The target was bacterial peptide deformylase: MSILKILLYPDNRLRNKAEYVNSIDNNTQIIINNLLDTLYYNKGIGLSATQVNIHKKIIVLNIEKEIILINPELIYKSNEKIDYIKEGCLSIPNIFYSVPRYKTIKIKALDRNGNKLIINSKNNYLLSICIQHEIDHLNGKLFIDYLSELKKSIIFRKINKYIKINDINK

The starting nanobody, numbered sequentially along its chain, was: DVQLQESGGGLVQAGGSLRLSCAASGSFSDFTTVGWWRQAPGKEREFVARISGQFYFDLADSVKGRFTISIDSAENTLALQMNRLKPEDTAVYYCFAKLRREYWGQGTQVTVSS

Backbone model:
Amino acid sequence: MSILKILLYPDNRLRNKAEYVNSIDNNTQIIINNLLDTLYYNKGIGLSATQVNIHKKIIVLNIEKEIILINPELIYKSNEKIDYIKEGCLSIPNIFYSVPRYKTIKIKALDRNGNKLIINSKNNYLLSICIQHEIDHLNGKLFIDYLSELKKSIIFRKINKYIKINDINK
Amino acid sequence: DVQLQESGGGLVQAGGSLRLSCAASGSFSDFTTVGWWRQAPGKEREFVARISGQFYFDLADSVKGRFTISIDSAENTLALQMNRLKPEDTAVYYCFAKLRREYWGQGTQVTVSS
């Protein structure tokens, strides 16, 4: 199945930490392709494997171009942060809030072929925010974790209403 | 595939305004990123403005406070409102859309005279 089920908040599997990818093999390529198909189907800009219950350090992005990140590691973060740009998440539908993110980052990772990849976000603030958002997913962290308990309770009720409307099996 | 067509370019005096529009053969809601890029003579194509994930409105530092990007869902058009134009804004402006593939328009010329 090329379109994977996206876990919805408050599913506890979203809190599972991803494991390091030790080898990039045919199964890894199948996972990447399924993540990309799932991302495109949902018209998203980023998706982490943990969001589809695959506990591997794999991120797919589609902002200006398609980017695959395996074992991403933050190696630089700016002193400045951005806190005015709203984020959304495929696992938290129709919810949008701004949270503090580093303005500029550098990461190292592997591409889908196992080649070393270094990304400097520079003035691409959306890329910076999205990479940080997706790395958080790999650590079981959601962007709403930065919000007050009151806002989180409101979000919880909105998502439960969403789930009820779609009549998802109990 | 998707075809993009820009309109609204032309000649304008410095300090003036122009509104660029882009029509698409498909819905702009089908793309993860839509936007505007420009290319001045002898220069590389550069980012101007984009909308990603329906929410993130990003503008190049050189046009912040002067340009506004928007989508008219009813008309299915991507617009770039350009205010307080400068001669440095003179370029061919390209409509851009991306899901898996990148789609580019043919471009529309904007010329800002002093």

All structures and binding effects described here were computed, and none was measured.

Lysine in place of Thr33, in the binder's CDR1, put predicted binding below that of the starting design, which remained the template, the best design so far. The threonine had hydrogen-bonded to the backbone of target Ile63. The variant could not be placed reliably, but a long, charged side chain may have been unable to reproduce that short-range bond.

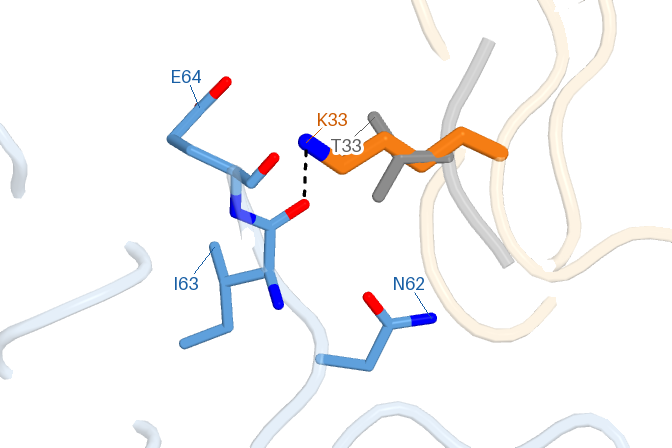
Lysine (orange) in place of Thr33 (gray), with target Asn62, Ile63 and Glu64 in blue. Each close-up shows one of several predicted models, with close polar atoms joined by dashes; the text goes by what most predictions agree on, which may be fewer bonds.

Histidine in place of Arg100, in CDR3, did essentially nothing to predicted binding, and the template was kept. The arginine had formed a salt bridge with target Asp37 and rested against Tyr40. The histidine's position was uncertain, but tolerance of a mostly neutral residue suggested that the charge was dispensable.

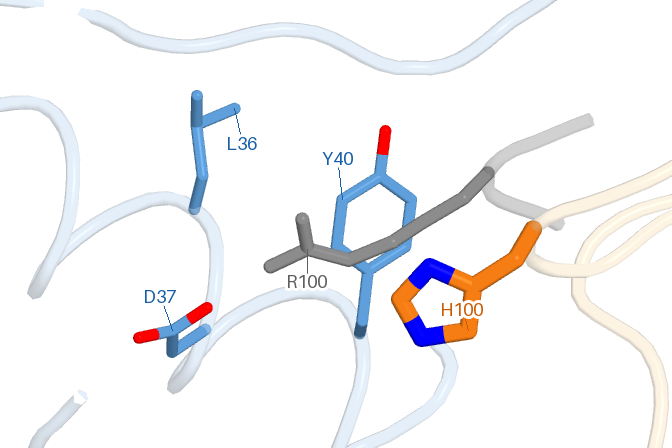
Histidine in place of Arg100, with target Leu36, Asp37 and Tyr40.

Carrying glutamine in place of Arg100, the binder was predicted to bind like the template, so arginine stayed. Glutamine gave up the salt bridge but still lay against target Tyr40, while binder Lys64 gained a hydrogen bond to target Tyr84. Covering the Tyr40 ring may have mattered more than pairing charges, though the new bond could have compensated.

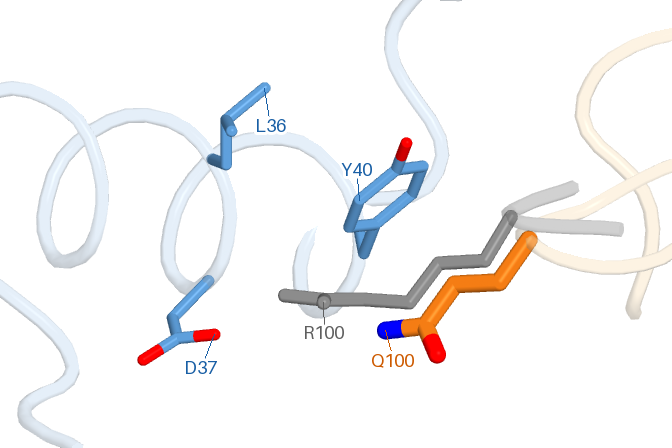
Glutamine in place of Arg100, with target Leu36, Asp37 and Tyr40.

Once valine stood in place of Lys98, in CDR3, the modelled binder bound as before, and the substitution was not retained. Lysine had hydrogen-bonded to target Asn62 and lain along Glu64 and Lys65; the shorter, nonpolar valine kept only the Glu64 contact. Elsewhere, binder Arg50 met target Ile63 and binder Tyr56 left target Ile85. The lysine's amino group therefore seemed inessential.

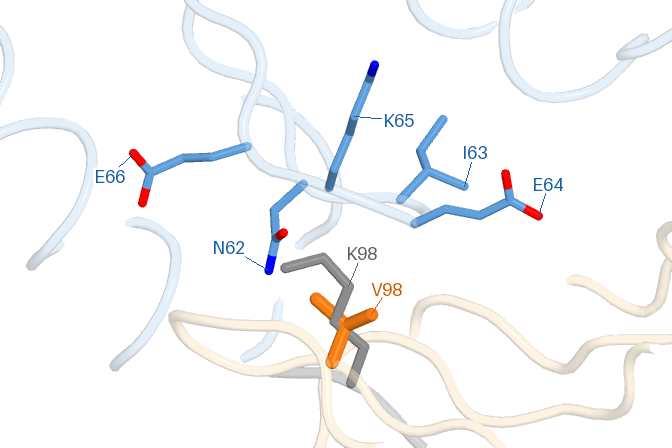
Valine in place of Lys98, with target residues Asn62 through Glu66.

With glycine in place of Arg100, the binder was predicted to hold the target more loosely than the template did. No dependable structure emerged. Glycine has no side chain to offer target Asp37 or Tyr40 and makes a loop more flexible, either of which could have cost binding.

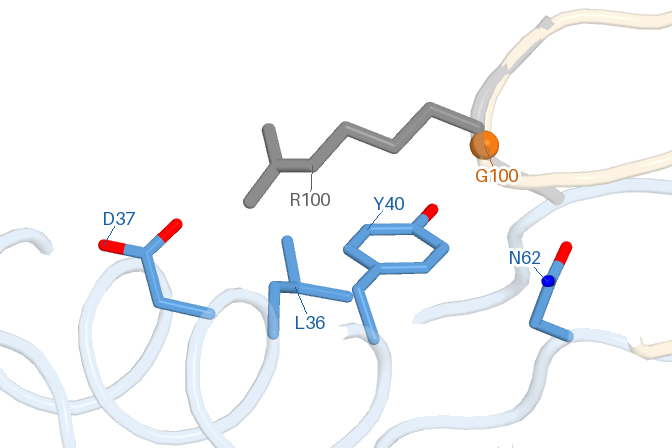
Glycine in place of Arg100, laid onto the earlier design's pose, with target Asp37, Tyr40 and Asn62.

Threonine in place of Ser29, in CDR1, came out level with the template in the predictions and was not carried forward. Both residues only grazed target Lys43, so the extra methyl group probably had little to act on. Binder Tyr56 lost its contact with target Ile85 at no evident cost.

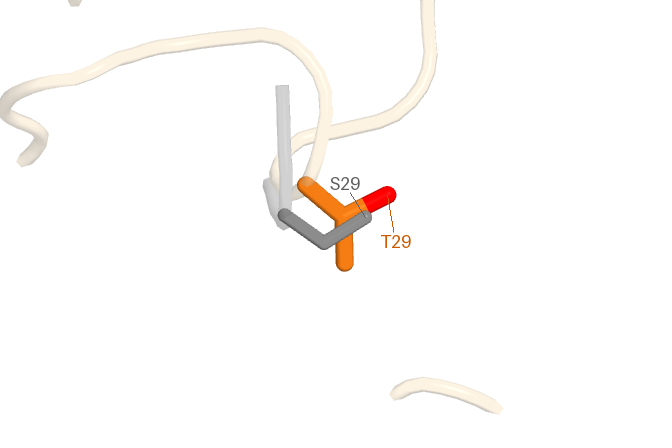
Threonine in place of Ser29, with no target residue near enough to be drawn.

Tyrosine in place of Leu99, in CDR3, reduced predicted binding. Leucine had sat against target Tyr40 while its backbone hydrogen-bonded to Asn62. The variant's arrangement was unresolved, but a larger, rigid ring may not have fitted where the backbone lay so close to the target.

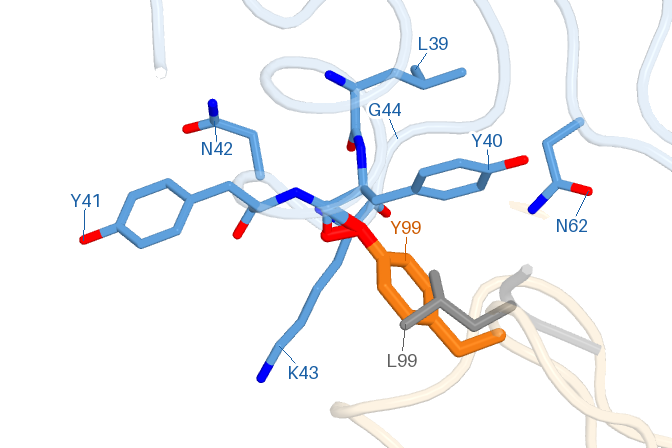
Tyrosine in place of Leu99, with target Tyr40, Lys43 and Asn62 among the residues drawn.

Carrying asparagine in place of Arg100, the binder was expected to bind worse than the template. It had no trustworthy pose to compare with arginine's contacts at target Asp37 and Tyr40. Since glutamine and histidine were tolerated while asparagine and glycine were not, this position seemed to need enough size to reach Tyr40, with or without a charge.

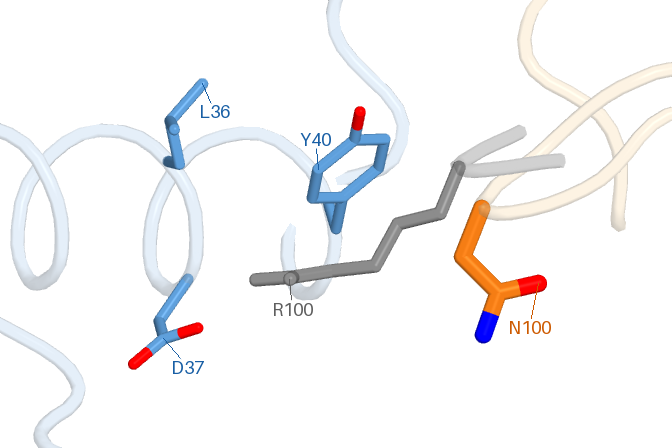
Asparagine in place of Arg100, with target Leu36, Asp37 and Tyr40.

Once alanine stood in place of Thr32, in CDR1, the modelled binder bound more tightly, and this variant became the template. Threonine had leaned on target Lys43 and hydrogen-bonded to Asn62, whereas alanine only brushed Lys43, Gly44, Ile45 and Asn62. Binder Lys64 also gained a hydrogen bond to target Tyr84. Removing a branched side chain may have let the binder settle more comfortably, and a hydrogen bond can be worth little when its partners must shed water to form it.

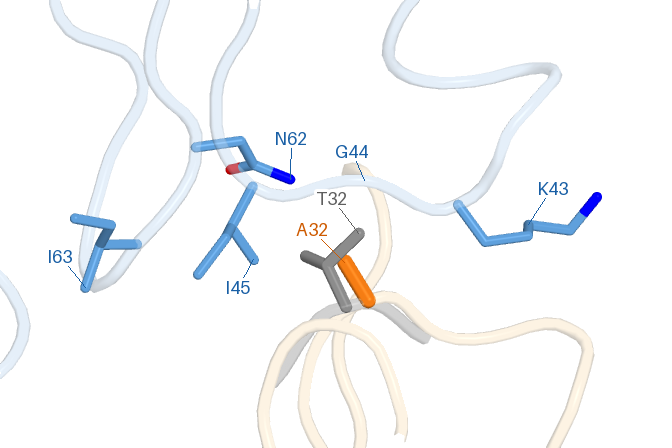
Alanine in place of Thr32, with target Lys43, Gly44, Ile45 and Asn62.

With isoleucine in place of Leu99, the binder's predicted hold was looser than the new template's. Isoleucine preserved the contact with target Tyr40 and the backbone bond to Asn62, but lost the contact that leucine now made with Lys43. Binder Asp30 picked up target Lys43, and binder Tyr56 parted from target Ile45. As the two isomers are similarly hydrophobic, and tyrosine had also fared worse, leucine's particular shape appeared to matter.

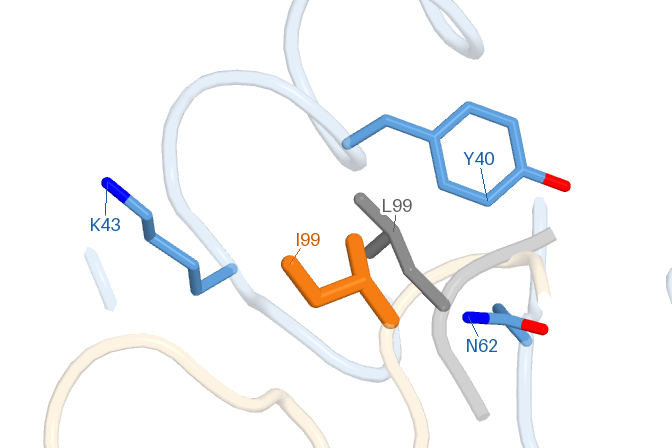
Isoleucine in place of Leu99, with target Tyr40, Lys43 and Asn62.

Aspartate in place of Ser52, in CDR2, put computed binding far below the template's. The small, neutral serine had been tucked against target Ile45. Although the variant could not be positioned with confidence, a likely cause was the cost of burying a larger, charged group beside a hydrophobic side chain.

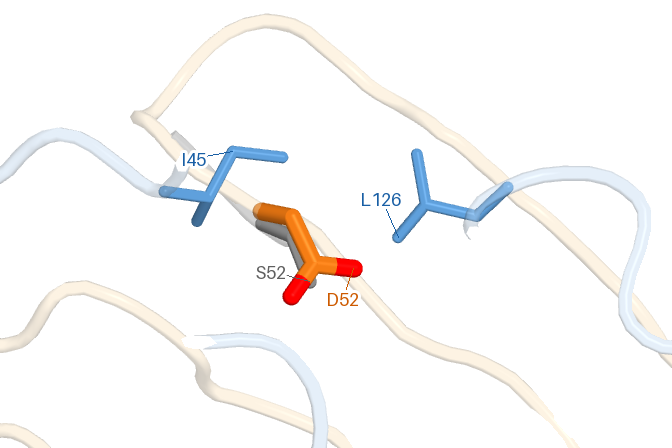
Aspartate in place of Ser52, with target Ile45 and Leu126.

Glutamine in place of Gly53, in CDR2, greatly improved predicted binding and joined Ala32 in the template. Glycine had scarcely reached target Lys43 and Ile45, whereas glutamine lay against Lys43. The neighboring binder Gln54 gained contacts with target Gly44 and Ile45, including a hydrogen bond to the Ile45 backbone. Binder Phe55 lost its contact with target Gly88, and binder Lys64 its bond to target Tyr84. The benefit plausibly came from both the added side chain and a reseating of the loop.

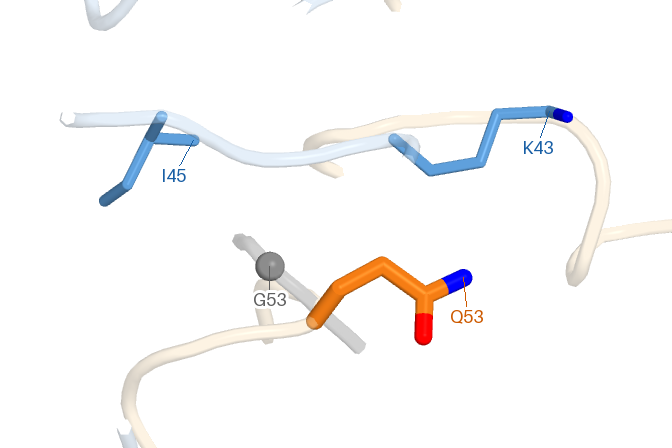
Glutamine in place of Gly53, with target Lys43 and Ile45.

Carrying tryptophan in place of Phe55, also in CDR2, the binder was predicted to bind worse than the template. Phenylalanine had nestled among target Ile45, Glu87, Leu126, Ile129, Cys130 and His133, but tryptophan rested on Phe96 instead. This largely hydrophobic pocket apparently accommodated a phenyl ring but not the bulkier indole.

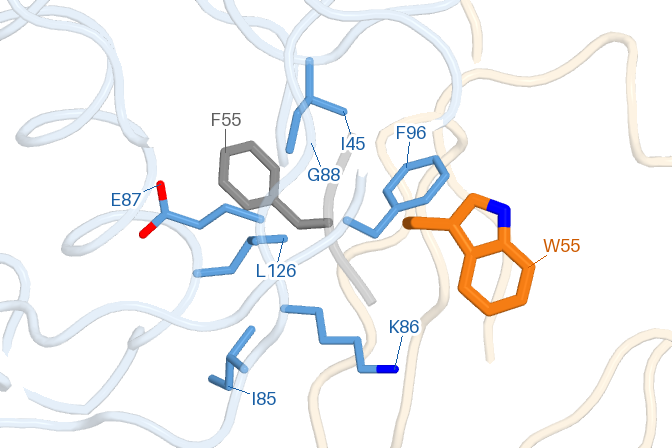
Tryptophan in place of Phe55, with target Ile45, Glu87, Phe96 and Leu126 among the residues drawn.

Once proline stood in place of Phe57, in CDR2, the modelled binder bound far more tightly, and the substitution entered the template. Phenylalanine had only skimmed target Tyr84, Ile85 and Lys86, and proline stayed just as lightly against Tyr84 and Ile85. Binder Tyr56 gained packing against target Lys86, while binder Gln54 lost touch with target Leu90. These contacts hardly explained so large a gain. Because proline restricts the backbone, it may have held Tyr56 in a shape suited to binding.

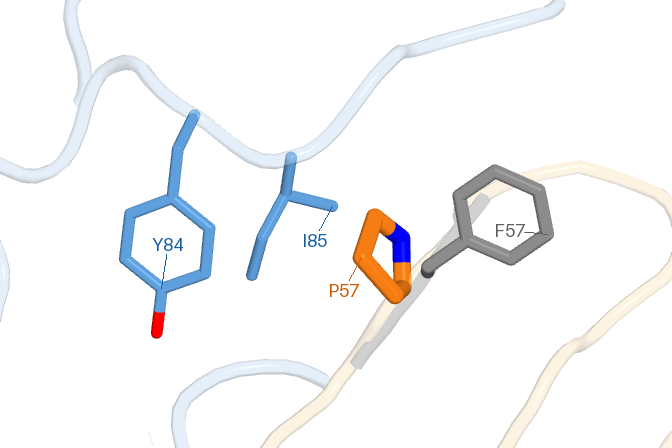
Proline in place of Phe57, with target Tyr84 and Ile85.

With serine in place of Tyr56, the binder was expected to hold on more loosely than the template, so tyrosine stayed. Both residues touched target Lys86 and made a backbone-to-backbone hydrogen bond with it. Serine added a bond to that backbone but lost the contact with target Phe96. Elsewhere, binder Trp37 met target Glu64, binder Phe55 met target Ile85, and binder Lys64 bonded to target Tyr84. These additions seemingly could not repay the loss of aromatic packing.

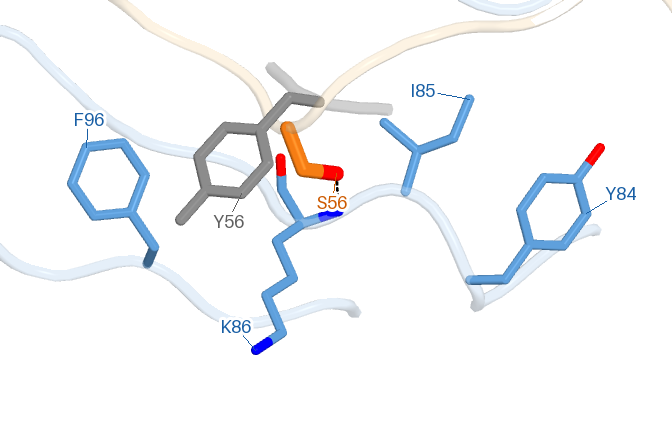
Serine in place of Tyr56, with target Tyr84, Ile85, Lys86 and Phe96.

The best design overall carried alanine in place of Thr32, glutamine in place of Gly53 and proline in place of Phe57. It was predicted to bind far better than the starting nanobody, and its interface was modelled with confidence.

Its sequence was: DVQLQESGGGLVQAGGSLRLSCAASGSFSDFATVGWWRQAPGKEREFVARISQQFYPDLADSVKGRFTISIDSAENTLALQMNRLKPEDTAVYYCFAKLRREYWGQGTQVTVSS

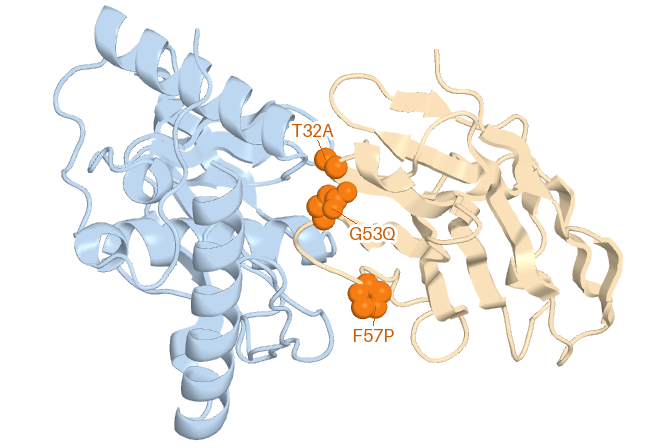
The whole final complex, with the target pale blue, the binder pale orange, and binder Ala32, Gln53 and Pro57 as orange spheres.

The predictions favored an interface centered on CDR2. Binder Phe55 filled the pocket around target Ile45, Leu126 and Ile129, binder Tyr56 set its ring against target Phe96, and binder Gln54 hydrogen-bonded to the target backbone at Ile45, Gly46 and Gly88. Around them, the preferred binder residues were a small, neutral one at 52, glutamine at 53 to reach target Lys43, and proline at 57. Binder Arg50 paired with target Glu64, although neither Arg50 nor Gln54 was varied.

Near target Tyr40, Lys43 and Asn62, the predictions favored a binder with a small alanine at 32, threonine at 33, leucine at 99 and a side chain at 100 large enough to reach Tyr40. Positive charge appeared optional at 98 and 100. The predictions weighed most heavily against aspartate at 52, and also against lysine at 33, tryptophan at 55, serine at 56, tyrosine or isoleucine at 99, and glycine or asparagine at 100.